The target is a bacterial zinc finger CHC2-type domain-containing protein.

Target sequence: MRKYSGGGYPVEKFNRSNLQSPATYFKEQGLKLTGGGKWKTALCPFHDDHNPSLRVRLDTGGFKCMACGVRGGDVLAFHMQRYDLGFIAAAKQLGAWRVT

Starting nanobody, numbered sequentially along the chain: EVQLVESGGGLVQAGGSLRLFCAASGFTIRGYEMAWLRQAPGKRREWVAYIDDDGDTDYADSVRDRFTISRDNAKNTVSLQMNSLKPEDTAIYFCAADEAIRPGYASPGNGGWHWGQGTQVTVSS

Predicted complex (target, then binder):
């Protein structure tokens, strides 16, 4: 896996604490999560999925599709992948990029 | 050289039990998520069981309460206990490993998974 930022920006611009909780974020993304454990399961939005293959964890927002292999460590990574956005663009959309 | 080698497959009657083993070499499974997948003839490969680097597990609904995944970091192995086997469990079973997912990191595809060659499980009716 790779860091999605690539570096080269002041750390103060990105405020991770402004990201929505994973539970709220994934609900707003329309995921129907099932399961009672650490990892929840949903239909994967990154490929044409008819068997639930996406696993998410609500403590970090980490996700992994067991079918197509898309994966990331937080909701920002999910947002970047789902909407084909760069780090700064996704962080701005999620309210985590400081405007000065 | 990174390798995963599955063993323990075979022919078993419906209702029987079988235990699969996966031995890792060339890396330590500590810090890795481990999984078992299976592929039946003419079907897509499907996820069966999962264990993360902290030892938390999850299972596909079709095998829940019948299969148990476990890991032994000291022996560098993962196993799958399969009970109450059904003919529909007939498949090639694959062991897989991926680095634990961390905040600030992403991967867009199947790159980075380590896969075994698979072991055949056949459940006769």
């Amino acid at each position: 896996m790779r860091k999605y930022s690539g570096g080269g920006y002041p750390v103060e611009k990105f405020n991770r604490s402004n990201l929505q909780s994973p539970a709220t974020y994934f609900k707003e993304q329309g995921l129907k999560l099932t399961g009672g454990g650490k990892w929840k399961t949903a239909l994967c939005p990154f490929h044409d999925d008819h068997n639930p293959s996406l696993r998410v964890r609500l403590d970090t927002g980490g996700f992994k599709c067991m079918a197509c292999g898309v994966r990331g460590g937080d909701v920002l990574a999910f947002h970047m992948q789902r909407y084909d956005l760069g780090f700064i663009a996704a962080a701005k959309q999620l309210g985590a990029w400081r405007v000065t | 050289e990174v390798q995963l080698v599955e063993s323990g497959g075979g022919l078993v009657q419906a209702g029987g039990s079988l235990r699969l083993f996966c031995a890792a070499s060339g890396f330590t499974i500590r810090g890795y998520e481990m999984a078992w997948l299976r592929q039946a003839p003419g079907k897509r490969r499907e996820w069966v069981a999962y264990i993360d680097d902290d030892g938390d597990t999850d299972y596909a609904d079709s095998v829940r309460d019948r299969f148990t995944i476990s890991r032994d970091n000291a022996k560098n192995t993962v196993s799958l206990q399969m009970n109450s086997l059904k003919p529909e469990d007939t498949a090639i079973y694959f062991c897989a490993a991926d680095e634990a997912i961390r905040p600030g990191y992403a991967s867009p595809g199947n790159g980075g998974w380590h896969w075994g060659q698979g072991t055949q499980v056949t459940v006769s009716s």

All structures and binding changes described here are computational predictions, not experimental observations.

Once Tyr50Asn is introduced into CDR2, the nanobody is predicted to be neither a tighter nor a weaker binder. Tyr50 rests against target Trp39 and Arg55, whereas asparagine finds no steady partner, and nearby binder aspartates lose contacts with target Lys38 and Trp39. A new hydrogen bond from binder Glu99 to the target's Met1 backbone may compensate. The starting design remains the reference, the best design so far.

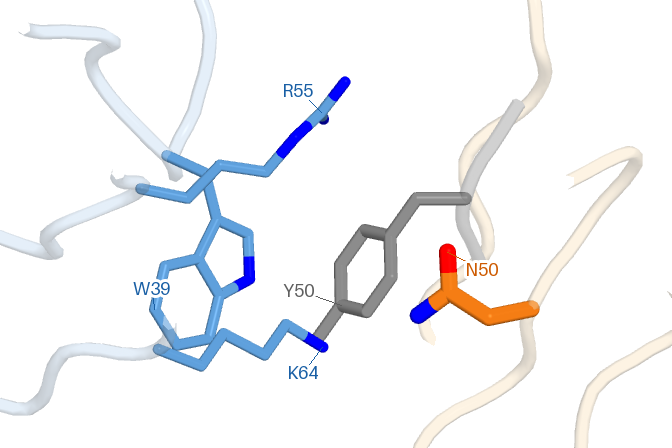
Tyr50Asn, with the old side chain in gray, the new one in orange, and target Trp39, Arg55 and Lys64 in blue. These views use one predicted model apiece and draw its polar contacts as dashes; only those that persist from model to model count as bonds in the text.

Bearing Arg102Asn in CDR3, the binder is expected to bind less strongly. Arg102 only grazes target Met1 and Gly73, and the variant cannot be placed reliably on the target, so the contacts do not explain the loss. The swap is dropped.

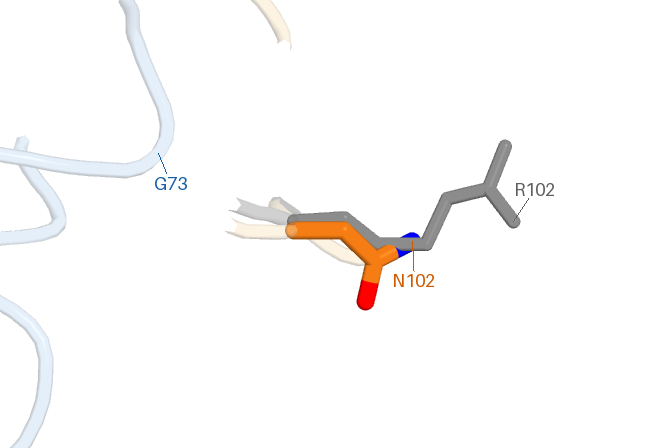
Arg102Asn beside target Gly73.

What Glu33Asp in CDR1 does is greatly boost predicted binding. Both acids form a salt bridge with Lys64, on a target strand. Aspartate is one methylene shorter and may hold that charge pair with less conformational freedom to lose, although the contacts themselves show no difference. This variant becomes the reference.

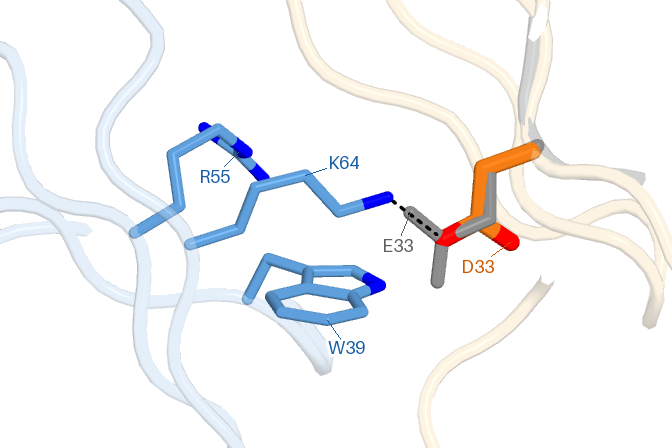
Glu33Asp with target Trp39, Arg55 and Lys64.

With Ala106Asp in CDR3, the nanobody becomes a much weaker binder in the model. Ala106 makes a backbone-to-backbone hydrogen bond with target Arg2, while the variant has no dependable binding geometry. A carboxylate may be costly to desolvate here, and alanine stays.

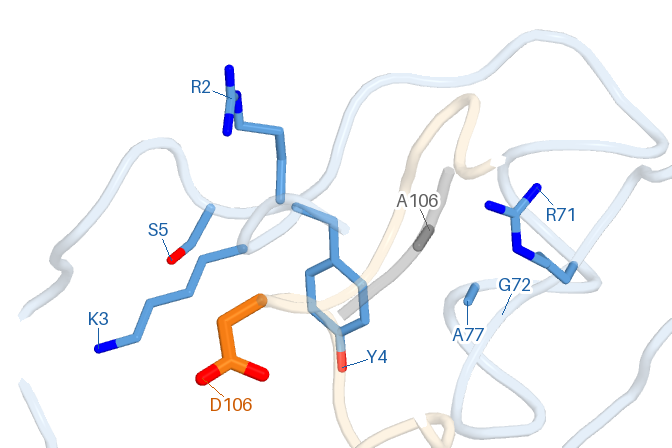
Ala106Asp laid onto the reference pose, near target Arg2, Tyr4 and Ala77.

Carrying both Ala106Trp and Ser107Asp in CDR3, the binder is predicted to hold the target less strongly. Trp106 keeps the backbone bond and adds packing against target Arg2, Tyr4 and Met80. Asp107 trades serine's side-chain hydrogen bond to target Arg71 for a salt bridge, while binder Trp47 loses contact with target Arg55. Neither swap can be blamed alone, and neither is kept.

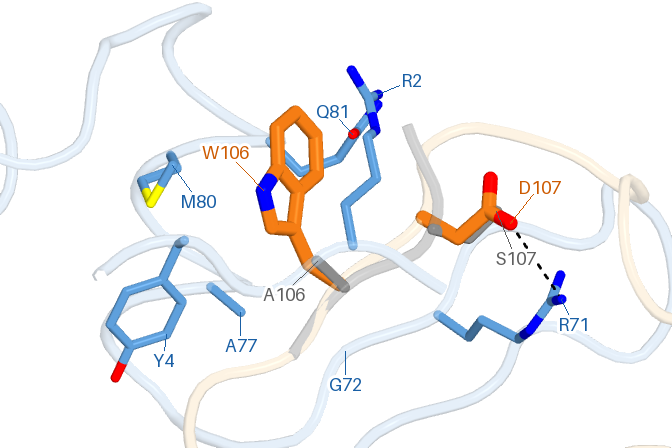
Ala106Trp and Ser107Asp among target Arg2, Tyr4, Arg71 and Met80.

The effect of Ser107Tyr is to reduce computed binding sharply. Serine hydrogen-bonds to target Arg71 through both backbone and side chain. Tyrosine lies against target Met1, Arg71 and Gly72 and gains a hydrogen bond with Gln81, but gives up both original bonds, and binder Ile101 loses contact with target Met1. The ring is probably too bulky for the close pairing that serine allows, and the reference stands.

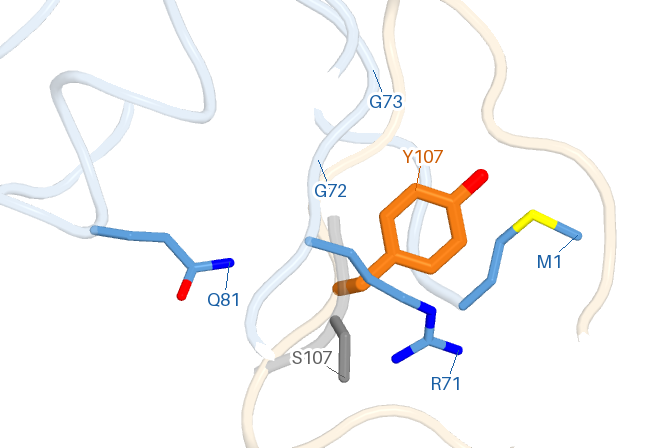
Ser107Tyr with target Met1, Arg71, Gly72 and Gln81.

Once Tyr50Ile and Arg102His are introduced together, predicted binding becomes much weaker. Isoleucine loses the aromatic ring's contacts with target Trp39, Arg55 and Met66, while His102, like arginine, only brushes target Gly73. Given the earlier results at these positions, the lost packing need not be the cause, and removing Arg102 may matter. Both swaps are discarded.

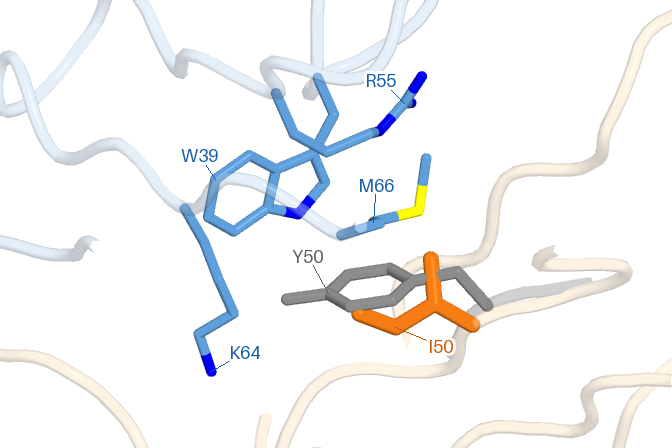
Tyr50Ile facing target Trp39, Arg55, Lys64 and Met66.

Bearing Gly104Asp in CDR3, the binder is modelled to bind far less strongly. The glycine backbone hydrogen-bonds to target Tyr4 and Asp74, whereas the variant's placement is uncertain. An added side chain could crowd this close approach, and its charge could repel target Asp74. Glycine is retained.

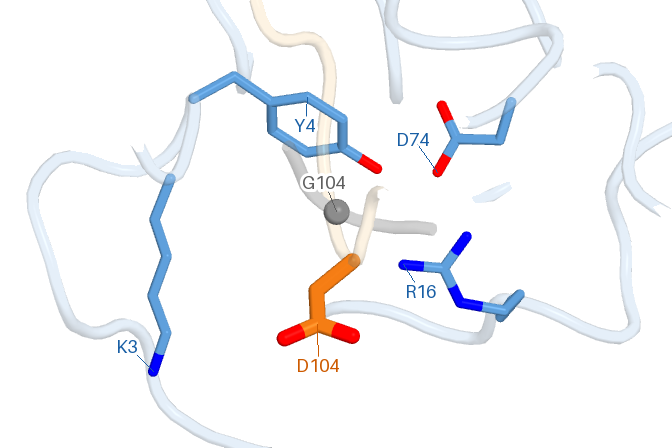
Gly104Asp laid onto the reference pose, near target Lys3, Tyr4, Arg16 and Asp74.

What Asp98Thr in CDR3 does is cut predicted binding severely. Asp98 forms salt bridges with both Lys64 and Arg71 on the target's strands. Neutral threonine cannot replace them, which may be why the model finds no convincing arrangement for the complex. The reference is unchanged.

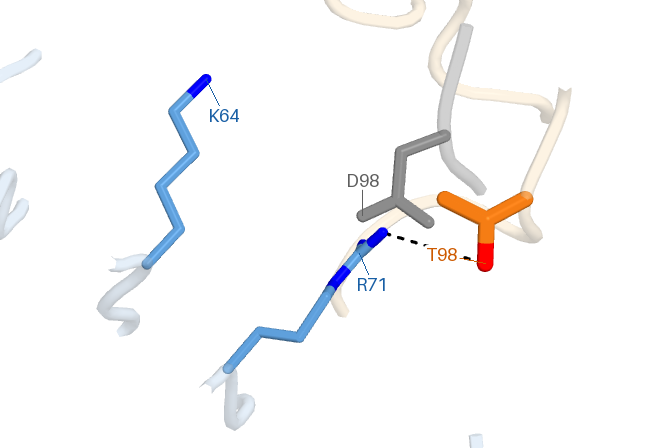
Asp98Thr with target Lys64 and Arg71.

With Gly109Gln in CDR3, the nanobody is expected to become a much weaker binder. Glycine makes only marginal contact with target Gly69 and Arg71, and glutamine only with Gly69. These contacts explain little, though the loop may need a backbone shape that glycine adopts more easily. The swap is set aside.

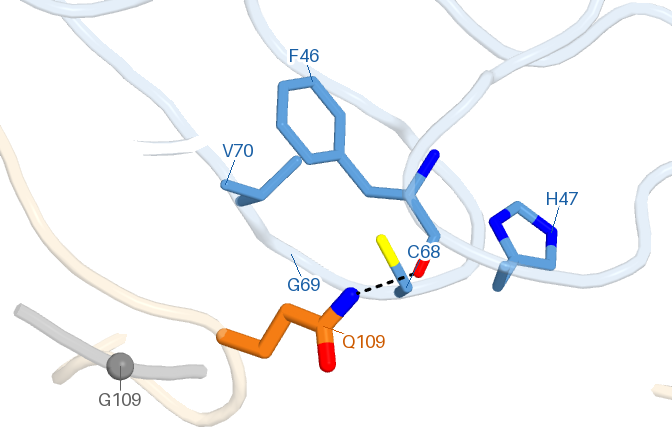
Gly109Gln near target Cys68, Gly69 and Val70.

Carrying Ala106Tyr and Ser107Asp, the binder is predicted to bind far less strongly. Tyr106 keeps the backbone bond and spreads over target Arg2, Tyr4, Met80 and Gln81. Asp107 again forms a salt bridge with target Arg71, but that arginine loses its hydrogen bonds to the binder's Ser107 hydroxyl and Gly111 backbone. Ser107Asp is common to both unfavorable pairs at these positions, making it a suspect without isolating it. The pair is dropped.

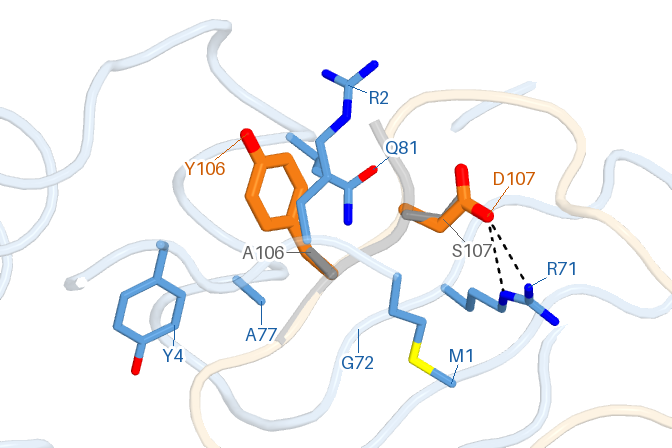
Ala106Tyr and Ser107Asp among target Arg2, Tyr4, Arg71 and Gln81.

The effect of Asn110Arg in CDR3 is a large fall in computed binding. Asparagine skims target Cys68 and Gly69, whereas arginine presses against both and against target Phe46, whose backbone it also hydrogen-bonds. The added contacts do not account for the fall, but extra positive charge may be unwelcome at a site rich in lysine and arginine. The reference stands.

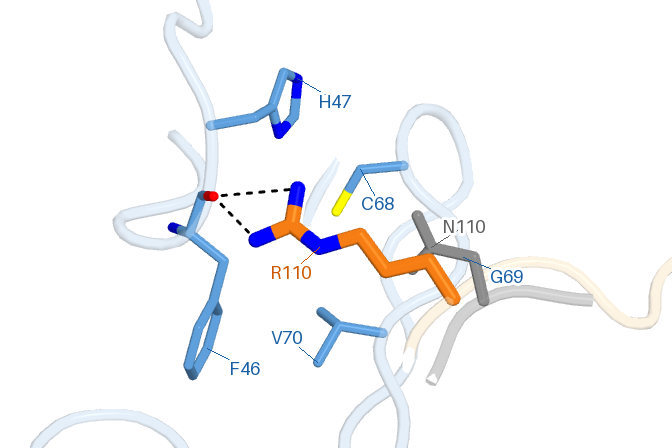
Asn110Arg beside target Phe46, Cys68 and Gly69.

Once Asp98Glu is introduced, the nanobody becomes a much weaker binder in the prediction. Glutamate keeps the salt bridge to target Arg71 but not to Lys64. Binder Asp33 also switches from Lys64 to Arg71, and CDR2 loses contacts with target Trp39 and Arg55. The longer acid appears to upset the charge network, depriving Lys64 of both partners, and it is not kept.

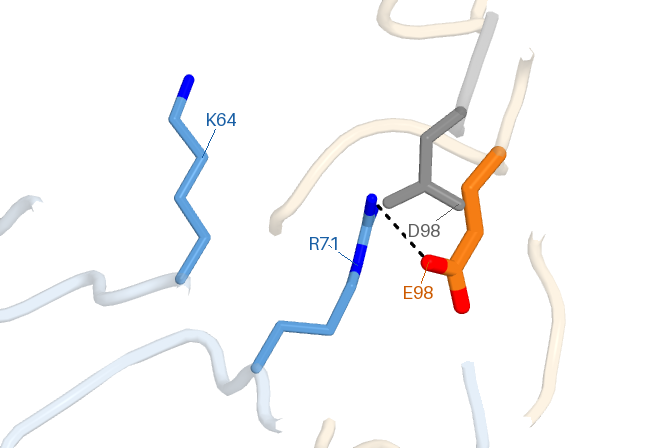
Asp98Glu with target Lys64 and Arg71.

Bearing Asp98Gln, the binder is expected to bind far less strongly. Glutamine has glutamate's length and lacks the charge that pairs with target Lys64 and Arg71, and the variant cannot be positioned with confidence. Together, the swaps here suggest that both charge and short reach matter, and Asp98 stays.

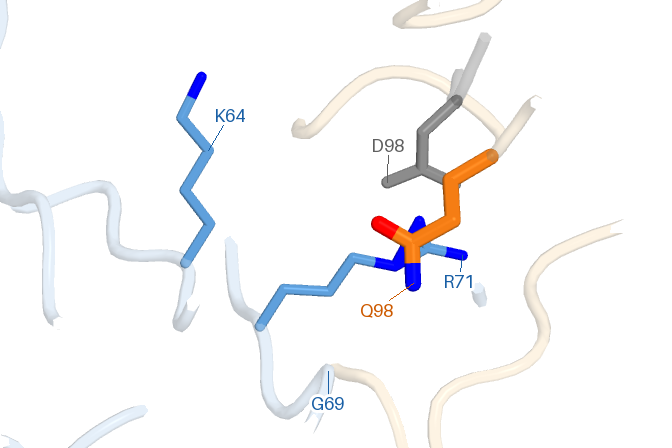
Asp98Gln near target Lys64, Gly69 and Arg71.

What Gly111Glu in CDR3 does is boost predicted binding. The backbone hydrogen bond to target Arg71 persists, and the binder's framework Trp47 gains contact with target Ser53. The new side chain has no steady partner in this model, so the benefit may come from general attraction to the basic surface. This variant, which also carries Asp33, becomes the reference.

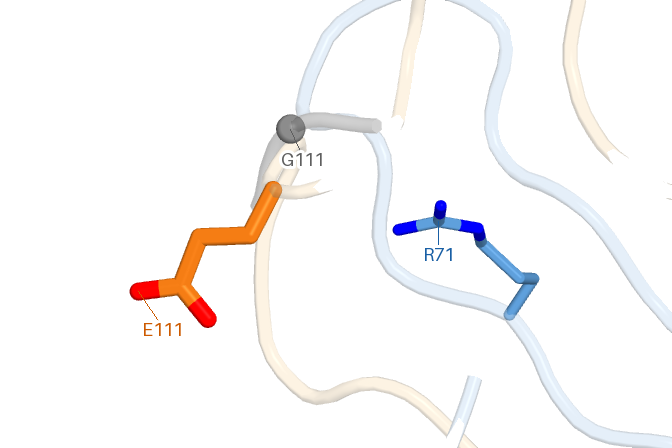
Gly111Glu beside target Arg71.

With Asp98Glu introduced into this reference, modelled binding again becomes much weaker. Glu98 pairs only with target Arg71, binder Asp33 loses its bridge to target Lys64, and binder Trp47 lets go of target Pro52 and Ser53. The repeated loss at Lys64 supports a need for aspartate's precise reach, and the swap is rejected.

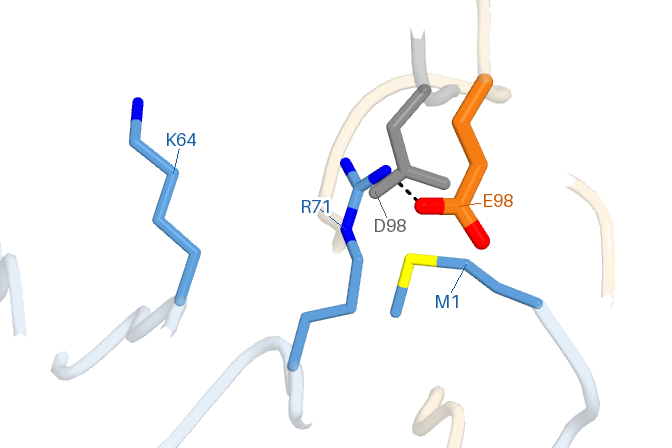
Asp98Glu with target Met1, Lys64 and Arg71.

Carrying Glu99Asp in CDR3, the binder is predicted to hold the target far less strongly. Either acid makes only glancing contact with target Met1 and Lys64, leaving the result unexplained. The shortening that helps at binder position 33 does not transfer here, and Glu99 is retained.

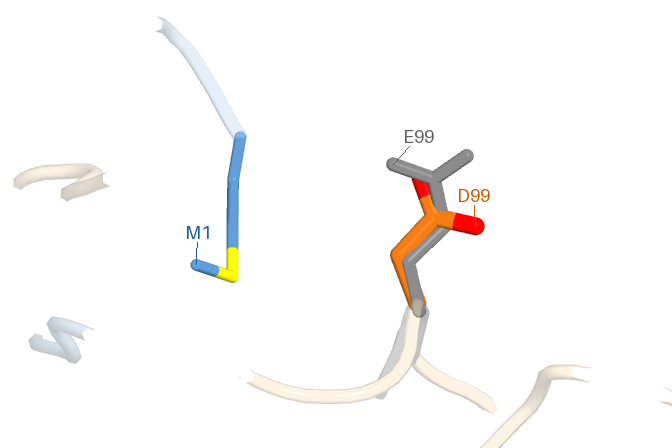
Glu99Asp near target Met1.

The joint effect of Ala106Tyr and Asn110Trp is to raise computed binding. Tyr106 keeps alanine's backbone bond while covering target Arg2 and Tyr4 and the helical Met80 and Gln81. Where asparagine made little contact, Trp110 lies along target Met66 to Gly69 and hydrogen-bonds to the Cys68 backbone. Binder Tyr50 also gains a hydrogen bond to target Lys64, although Trp47 loses its contacts with target Pro52 and Ser53. Both new rings plausibly bury more surface, but their contributions cannot be separated. The pair is carried into the reference.

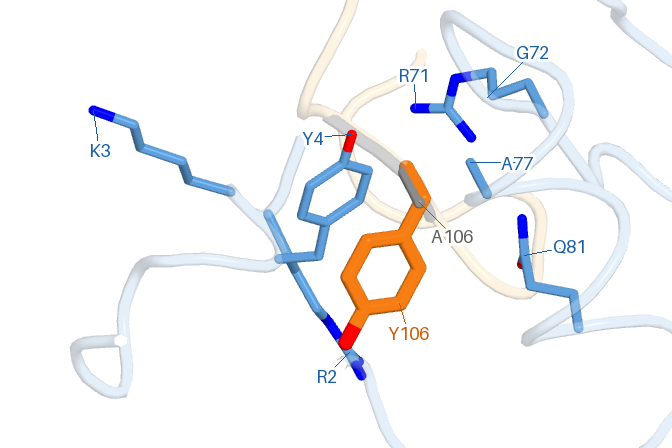
Ala106Tyr among target Arg2, Tyr4, Ala77 and Gln81.

Once Tyr105Gly is introduced into CDR3, the nanobody is predicted to become a weaker binder. The backbone hydrogen bond with target Gly73 survives, but the ring's packing against target Met1, Arg2 and Lys3 disappears. Binder Tyr106 picks up contact with Lys3, apparently too little to compensate, and Tyr105 stays.

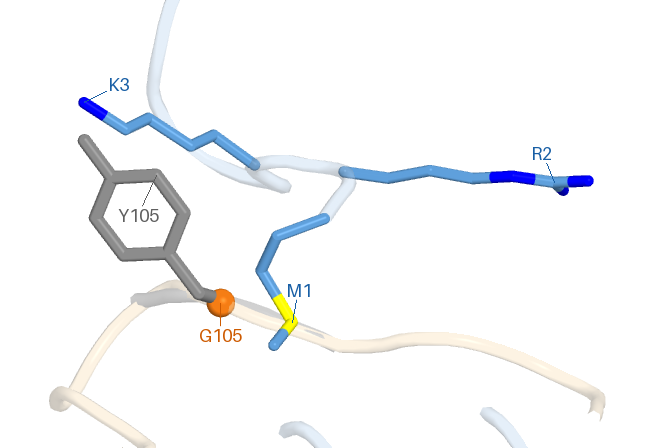
Tyr105Gly with target Met1, Arg2 and Lys3.

The best design overall combines Glu33Asp, Ala106Tyr, Asn110Trp and Gly111Glu. It is predicted to bind far better than the starting nanobody, and its interface is modelled with confidence.

Final sequence: EVQLVESGGGLVQAGGSLRLFCAASGFTIRGYDMAWLRQAPGKRREWVAYIDDDGDTDYADSVRDRFTISRDNAKNTVSLQMNSLKPEDTAIYFCAADEAIRPGYYSPGWEGWHWGQGTQVTVSS

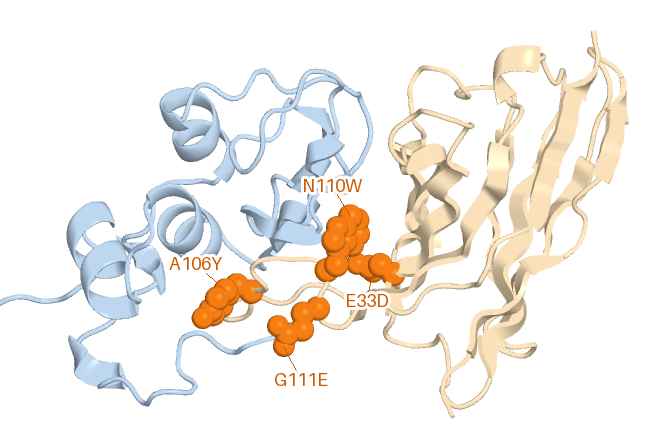
The final complex, with the target in pale blue, the binder in pale orange and the side chains that differ from the start as orange spheres.

The predictions favor a binder that meets this basic surface with acids of the appropriate length. Binder Asp33 and Asp98 share target Lys64, Asp98 also holds target Arg71, and the CDR2 aspartates at 52, 54 and 56 pair with target Lys38. In the final model, binder Glu111 adds a salt bridge to target Arg2.

They also favor a CDR3 whose backbone hydrogen-bonds closely to the target, with small residues at Gly104, Ser107 and Gly109 and aromatic rings alongside. Binder Tyr105 covers the target's N-terminal residues, and Tyr106 and Trp110 are favored as a pair. Binder Trp47, Tyr50, Ile101 and Trp113 supply further packing, although position 50 tolerates asparagine in the starting design.

The predictions argue against lengthening or neutralizing Asp98, enlarging those small residues, removing the ring at 105, or placing aspartate at 106 or arginine at 110. Binder Glu99 and Arg102 are best kept despite their sparse contacts. Added packing or a new salt bridge does not by itself improve predicted binding, particularly when existing bonds to target Lys64 or Arg71 are lost.